Designing a nanobody against an Atribacterota glutaredoxin domain

The nanobody covers a patch of loops, helices and a little strand on a glutaredoxin domain-containing protein from Atribacterota. This surface mixes aromatic and aliphatic side chains with two neighboring arginines. All structures and binding effects described here come from computer prediction, with no laboratory measurement.

Target: MKKIMLYALSTCPFCTMAKKYFTNHQIAYESVDVDLLKEEEKEKAISEVQKISGRRAFPVIVIDDEVIVGYDELRIKEVLER

Starting nanobody: QVQLVESGGGLVQAGDSLRLSCAASGRTFSLKLIAWFRQAPGKEREFVAAIIVTFGTTYYADSVRGRFTISKDNAKNTVNLRMNSLKSEDTAIYYCAATNYNAFMVDPDEADFDYWGQGTQVTVSS

Predicted structure:
């Protein structure tokens, strides 16, 4: 079972698409809506996203050791099949 | 492989309205996010507004929210910025920018965008 973490913004439709992909395929995942965090936690989450992805853009999908920036269905499928 | 061309800039008086257009050509079907930035003399380029092409979702900088409207014109294949209640502080070169990632930024910066136009001058006199 692969470990999946989704960093998201609640207002971003690409993030909604990522959540729907995992839900529709019955794939367990954890997520955080970074824009809904309180200021200190939000800054920590944004800093973490920048460290792991090199960007401050969302969604960021972490599947075990692999980082995917943006909603890329083909890449998500490829990484999950490893 | 994408070209962006801005138009509609000019000299106007405070309180006037102005409409900028961004025309895209080339591999435009790959564009996901189109934004306007502006740069006043002696200042850094700053985010103004953005639209997610497929969803029509819009975002605005606080300084322009309520006065500016970004929209997509599907018939003309342009992204427009309607600027109402212009102030002298809005004087700047306005740039159209775009990216092809299915992502949005919490704090959009010029480094987040891959394609840029040449800019169009907007000057607001008192």
């Amino acid at each position: 079972m692969k470990k999946i973490m989704l960093y998201a913004l609640s207002t971003c439709p690409f993030c909604t698409m990522a959540k729907k992909y995992f839900t529709n395929h019955q794939i367990a995942y954890e997520s955080v809506d970074v824009d809904l965090l309180k200021e200190e936690e939000k800054e920590k989450a944004i800093s973490e996203v920048q460290k792991i992805s090199g960007r401050r853009a969302f969604p960021v999908i972490v599947i075990d050791d692999e980082v995917i920036v943006g909603y890329d269905e083909l890449r998500i499928k490829e990484v999950l099949e490893r | 492989q994408v070209q962006l061309v801005e138009s509609g800039g000019g000299l106007v008086q405070a309180g006037d309205s102005l409409r900028l257009s961004c025309a895209a050509s080339g591999r435009t079907f790959s564009l996901k996010l189109i934004a306007w930035f502006r740069q006043a003399p002696g200042k850094e380029r700053e985010f103004v507004a953005a639209i997610i092409v497929t969803f029509g979702t819009t975002y605005y900088a606080d300084s322009v929210r309520g006065r500016f409207t970004i929209s997509k014109d599907n018939a003309k294949n342009t992204v427009n910025l309607r600027m109402n209640s212009l102030k002298s502080e809005d004087t700047a070169i306005y740039y159209c920018a775009a990216t092809n990632y299915n992502a949005f930024m919490v704090d959009p910066d010029e480094a987040d965008f891959d394609y840029w136009g040449q800019g169009t001058q907007v000057t607001v006199s008192s």

Residues are numbered sequentially along each chain, without an antibody numbering scheme. Substitutions are always in the binder, and each mutant is built from and compared with the current lead, initially the starting nanobody.

1. What happens when p.Thr57Ser in CDR2 joins p.Tyr101Gly, p.Met105Tyr and p.Pro108Trp in CDR3? Computed binding goes down, and the mutant has no reliable placement. In the lead, Tyr101 rests against target Arg55 and Met105 against Ala57, while the other two make little contact. Losing the Tyr101 ring may matter, but the four effects cannot be separated.

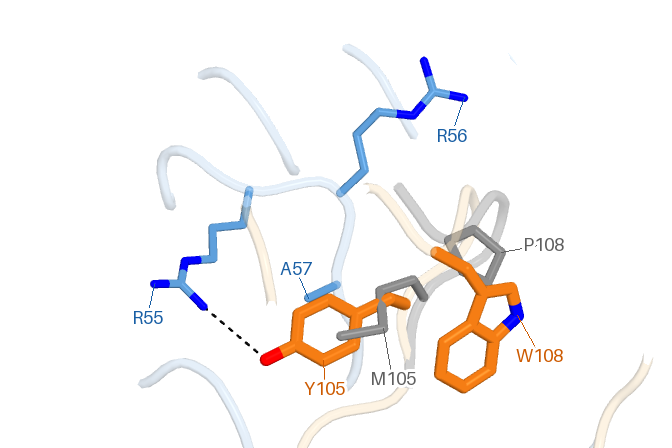
Binder p.Met105Tyr and p.Pro108Trp with target Arg55, Arg56 and Ala57, showing old side chains in gray, new ones in orange and target residues in blue. The close-ups each come from a single predicted structure, whose polar contacts are dashed; the description keeps to bonds found in a majority of the models.

2. How does p.Asn102Phe in CDR3 fare? It is predicted to impair binding, leaving the pose uncertain. Asn102 lies against target Phe14 and Tyr71, and both its backbone and its side chain hydrogen-bond to the Tyr71 backbone. Phenylalanine cannot make the side-chain bond, which probably contributes.

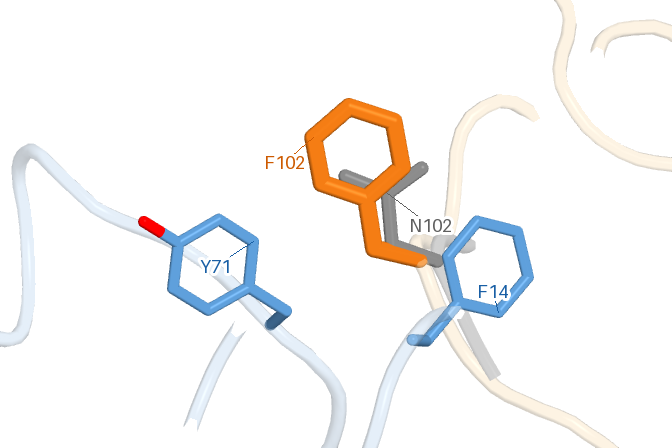
Binder p.Asn102Phe with target Phe14 and Tyr71.

3. What about p.Ile52Val in CDR2 with p.Phe104Tyr in CDR3? The pair is predicted to be tolerated, with no clear gain, so the lead stays. The shorter Val52 keeps target Phe14 but loses Pro13. Tyr104 retains the backbone hydrogen bond to Phe58 and adds packing on Leu9. Gains and losses may roughly cancel.

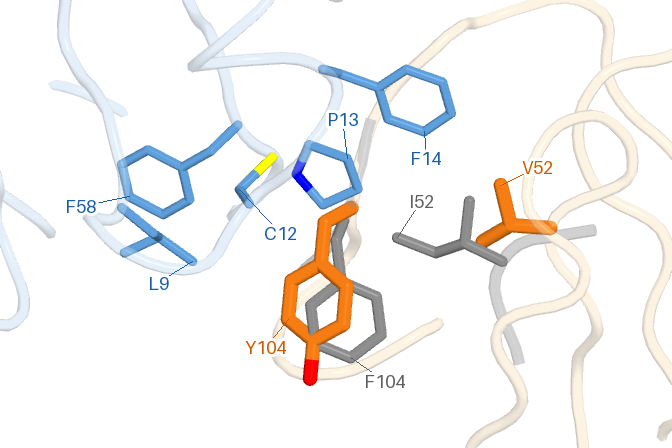
Binder p.Phe104Tyr and p.Ile52Val with target Leu9, Pro13, Phe14 and Phe58.

4. What follows from p.Phe55Arg in CDR2 plus p.Phe104Tyr, p.Val106Ala and p.Asp107Ser in CDR3? They are predicted to destabilize the complex severely, and no dependable pose emerges. Phe55 covers target Pro13, Phe14 and Met17 in the lead, and Val106 meets Ile46 and Phe58. Weakening both hydrophobic contacts is a plausible cause.

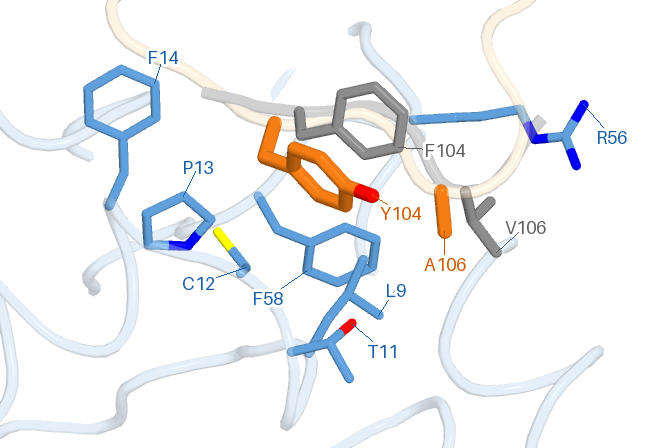
Binder p.Phe104Tyr and p.Val106Ala with target Cys12, Phe14, Arg56 and Phe58.

5. What does p.Val106Gly do alone? It is computed to be unfavorable, with no trustworthy pose. Glycine removes the side chain that sits against target Ile46 and Phe58 and makes the loop more flexible. Either could explain the loss.

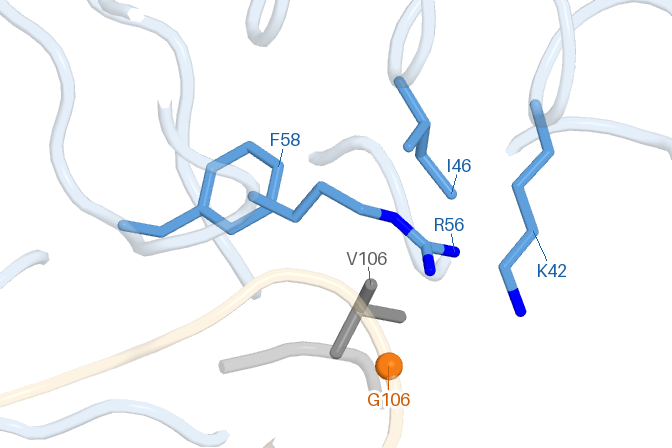
Binder p.Val106Gly laid onto the earlier design's pose, with target Lys42, Ile46, Arg56 and Phe58.

6. How do p.Ala103Leu and p.Asp112Pro in CDR3 act together? Computed binding falls sharply, and the mutant cannot be placed reliably. Ala103 lightly touches target Phe14, Ala57, Phe58, Pro59 and Gly70, so leucine may be crowded there. Proline also removes an acidic group near Arg55 and constrains the backbone.

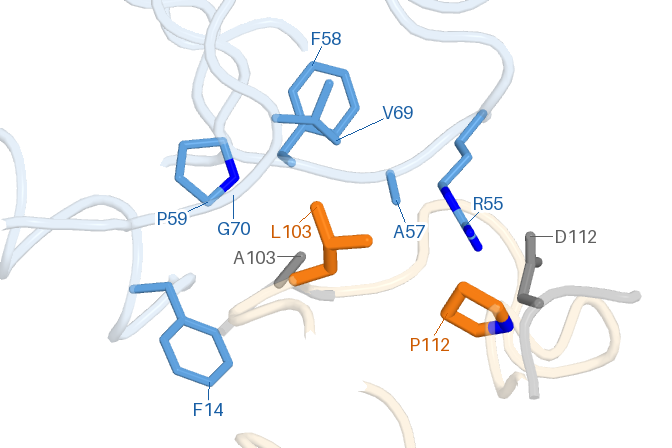
Binder p.Ala103Leu and p.Asp112Pro with target Phe14, Arg55, Ala57 and Phe58.

7. What comes of combining p.Asn102Pro, p.Ala103Asp, p.Phe104Pro and p.Asp112Thr? The set is predicted to be highly damaging, and the pose is unresolved. Asn102 and Phe104 pair their backbones with target Tyr71 and Phe58. Proline has no backbone NH to donate and may disrupt this pairing, though no substitution is isolated.

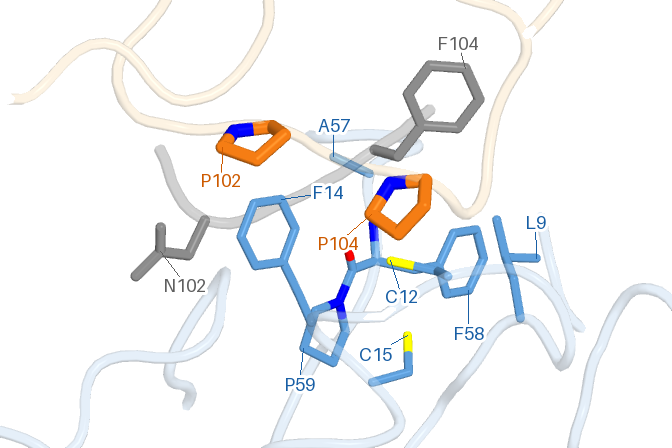
Binder p.Asn102Pro and p.Phe104Pro laid onto the earlier design's pose, with target Cys12, Phe14 and Phe58.

8. What is the effect of p.Val106Leu? It is predicted to stabilize the complex, and the mutant becomes the current lead. Leucine keeps valine's contacts with target Ile46 and Phe58 and gains a backbone hydrogen bond to Arg56, against which binder Asp107 now also packs. The longer side chain may seat the loop better.

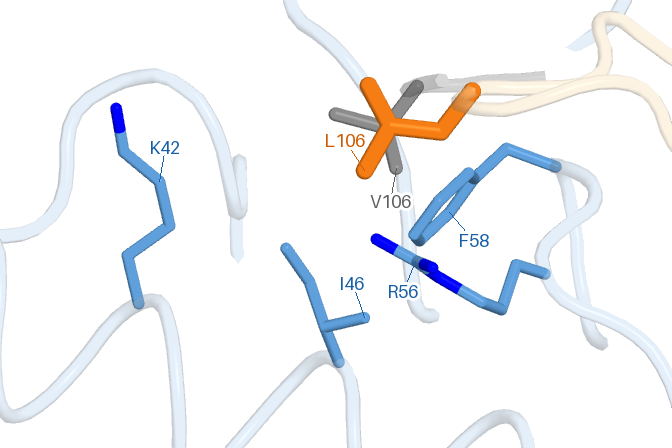
Binder p.Val106Leu with target Lys42, Ile46, Arg56 and Phe58.

9. How does p.Tyr101Trp compare? Computed binding goes up, and the substitution is carried forward. Where tyrosine packs only on target Arg55, tryptophan also reaches Ala57 and Val69 and hydrogen-bonds to the Val69 backbone. Its broader ring plausibly supplies the gain.

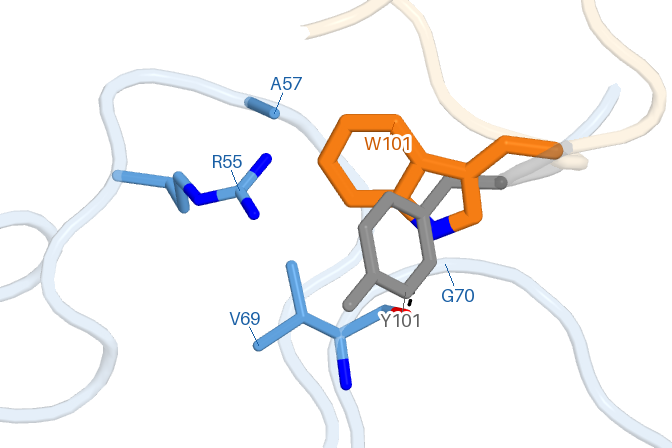
Binder p.Tyr101Trp with target Arg55, Ala57 and Val69.

10. What does p.Phe104Val bring? Computed binding is essentially unchanged, and Phe104 stays. Phenylalanine here touches target Leu9 and Cys12, whereas valine touches Cys12 and Phe14. Both keep the backbone bond to Phe58, so one nonpolar contact seems to replace another.

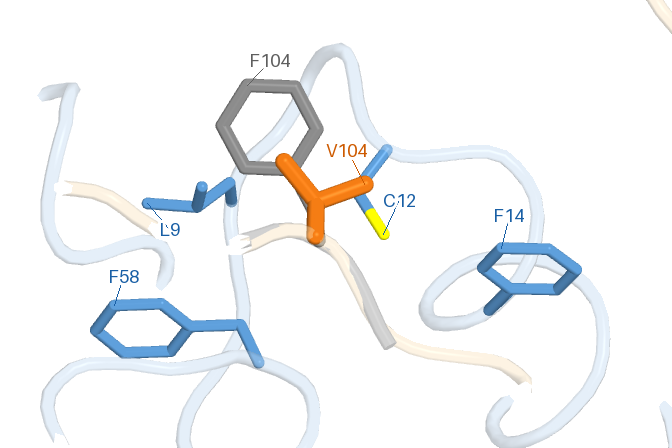
Binder p.Phe104Val with target Leu9, Cys12, Phe14 and Phe58.

11. What results from p.Leu33Thr in CDR1 with p.Ala103Val, p.Met105Tyr and p.Asp109Arg in CDR3? The combination is predicted to be advantageous, and all four enter the lead. Tyr105 packs on target Arg55 and Ala57, where methionine only brushed Arg56 and Ala57. Val103 touches lightly, as alanine did, and Arg109 has no stable contact. Thr33 loosens the hold on Phe14, and binder Trp101 loses its Ala57 packing and Val69 bond. These mixed changes leave the source of the gain unclear.

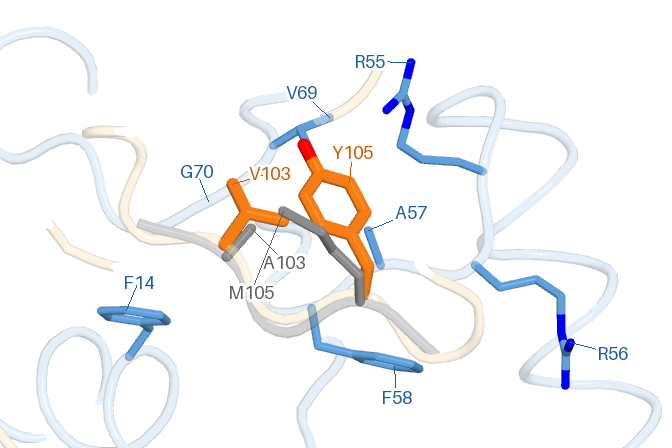
Binder p.Ala103Val and p.Met105Tyr with target Arg55, Ala57, Phe58 and Val69.

12. How does the new lead respond to p.Trp101Phe and p.Ala111Ser in CDR3? The pair is predicted to improve binding, and both are kept. Trp101 by now only grazes target Phe14 and Asp72, while Phe101 settles against Arg55 and Val69. Ser111 adds faint contact with Gly54 and Arg55. The smaller ring may suit the altered loop, although serine could share the credit.

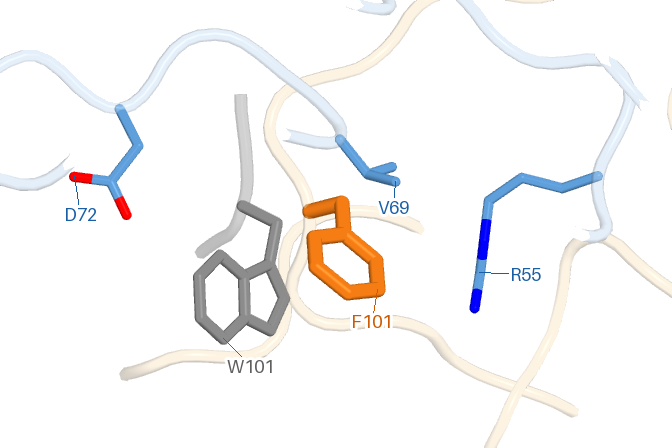
Binder p.Trp101Phe with target Arg55, Val69 and Asp72.

13. What does p.Phe104Val do in this background? Computed binding goes down. Phe104 now spans target Cys12, Pro13 and Phe14, and valine retains only Cys12 and the backbone bond to Phe58. The substitution tolerated earlier apparently costs more once the ring has these partners.

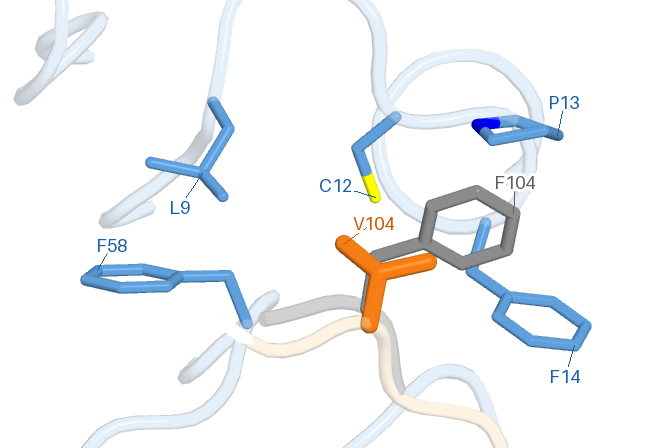
Binder p.Phe104Val with target Cys12, Pro13, Phe14 and Phe58.

14. What about p.Ile34Met in CDR1? It is computed to be neutral and is not adopted. Neither side chain makes a lasting contact with the target, which fits the lack of effect.

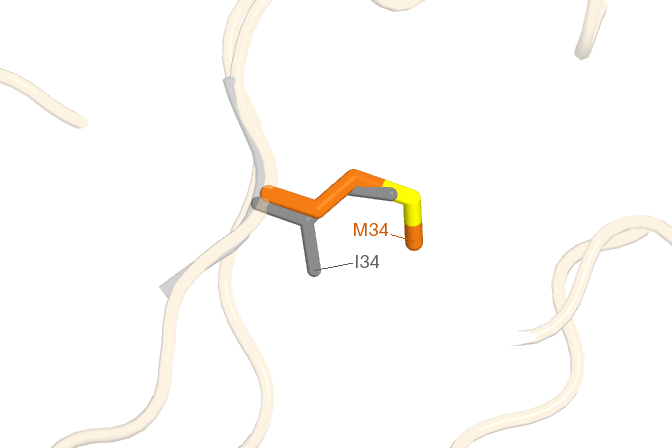
Binder p.Ile34Met, with no target residue close enough to be drawn.

15. How does p.Val103Tyr turn out? It is predicted to destabilize the complex greatly. Valine packs on target Ala57 and Phe58. Tyrosine keeps both, adds Arg55, Val69 and Gly70, and hydrogen-bonds to Arg55. These extra contacts do not explain the loss, but the ring may be too bulky for the site.

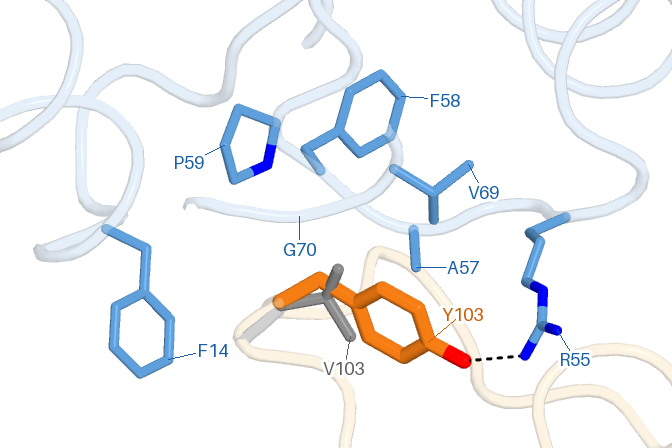
Binder p.Val103Tyr with target Arg55, Ala57, Phe58, Val69 and Gly70.

16. What does p.Asn102Leu change? It is computed to be unfavorable. Leucine preserves the packing on target Phe14 and Tyr71 and the backbone pairing, but loses the side-chain hydrogen bond to the Tyr71 backbone. Together with the phenylalanine result, this suggests that the amide itself matters.

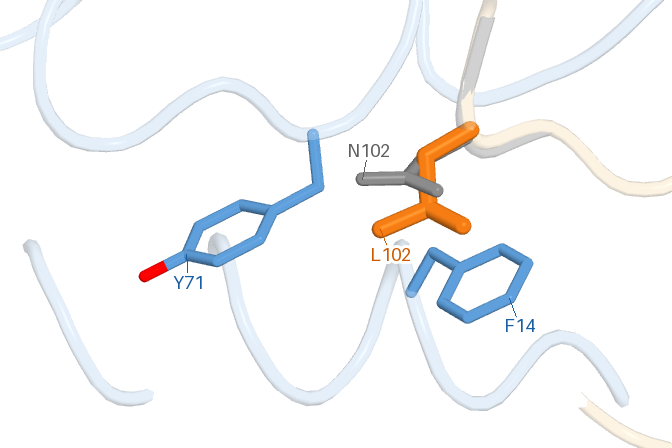
Binder p.Asn102Leu with target Phe14 and Tyr71.

17. What happens with p.Phe101Leu, p.Phe104Ile, p.Tyr105Phe and p.Ser111Gly together? Computed binding drops steeply. Leu101 keeps target Arg55 but loses Val69, Gly111 no longer brushes Gly54, and binder Asp112 loses its hydrogen bond to the Arg56 backbone. Ile104 and Phe105 retain their predecessors' contacts, and a few new ones appear elsewhere, so the size of the drop is not fully explained.

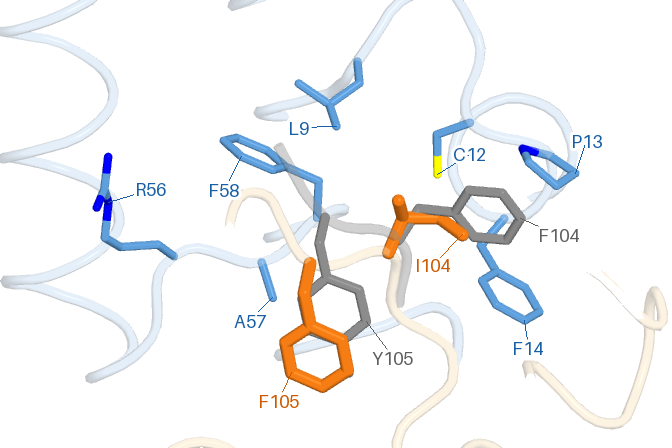
Binder p.Phe104Ile and p.Tyr105Phe with target Cys12, Pro13, Phe14 and Ala57.

18. What does p.Phe104Tyr do alone? It is predicted to be tolerated without clear benefit, so Phe104 remains. Both rings cover target Cys12, Pro13 and Phe14, and the backbone bond to Phe58 persists. The hydroxyl appears to add nothing.

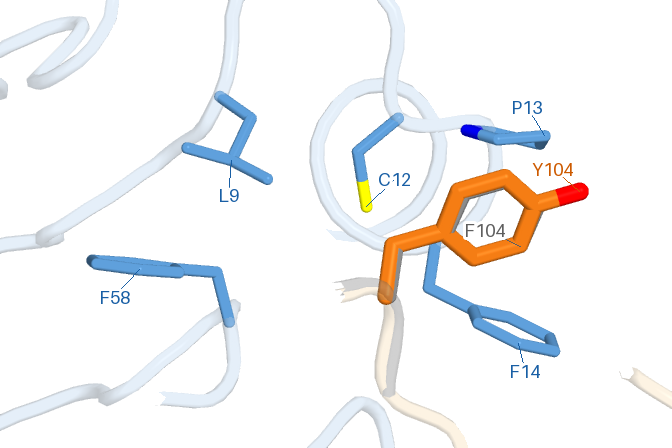
Binder p.Phe104Tyr with target Cys12, Pro13, Phe14 and Phe58.

The best design is mutant 12, with a confidently modelled interface and far better predicted binding than the start. It carries p.Leu33Thr, p.Tyr101Phe, p.Ala103Val, p.Met105Tyr, p.Val106Leu, p.Asp109Arg and p.Ala111Ser.

Final nanobody: QVQLVESGGGLVQAGDSLRLSCAASGRTFSLKTIAWFRQAPGKEREFVAAIIVTFGTTYYADSVRGRFTISKDNAKNTVNLRMNSLKSEDTAIYYCAATNFNVFYLDPRESDFDYWGQGTQVTVSS

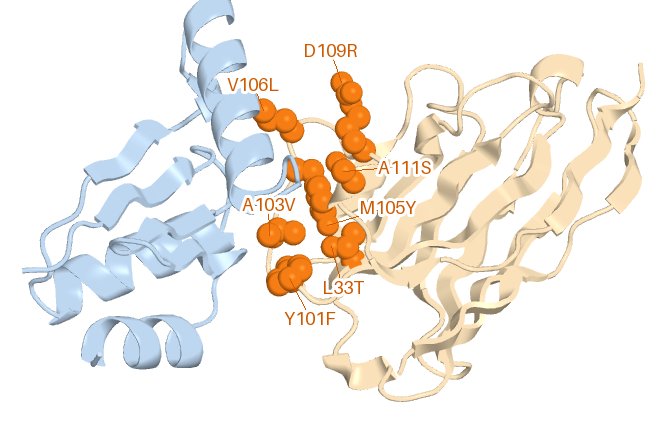
The whole final complex, with the target in pale blue, the binder in pale orange and side chains that differ from the start as orange spheres.

Against this target, the predictions favor an interface carried by CDR3, helped by CDR2 Phe55 on target Pro13 and Phe14. They favor an aromatic ring at binder position 101 against Arg55 and Val69, asparagine at 102 to bond with Tyr71, and a compact nonpolar side chain at 103 on Ala57 and Phe58. Position 104 suits phenylalanine or tyrosine over Cys12, Pro13 and Phe14, with its backbone bonded to Phe58. Tyr105 rests on Ala57, and leucine suits 106, reaching Leu9, Lys42, Ile46 and Phe58. Binder Asp107 and Asp114 form salt bridges with target Arg56 and Arg55, respectively, and Asp112 hydrogen-bonds to both arginines. Binder Arg109 lies near the like-charged Arg56, and its own value is untested.

The predictions argue against hydrophobic replacements for Asn102, a bulky side chain at 103, glycine at 106 and valine at 104 in the final loop. Prolines in CDR3 also look risky, though they appear only alongside other substitutions.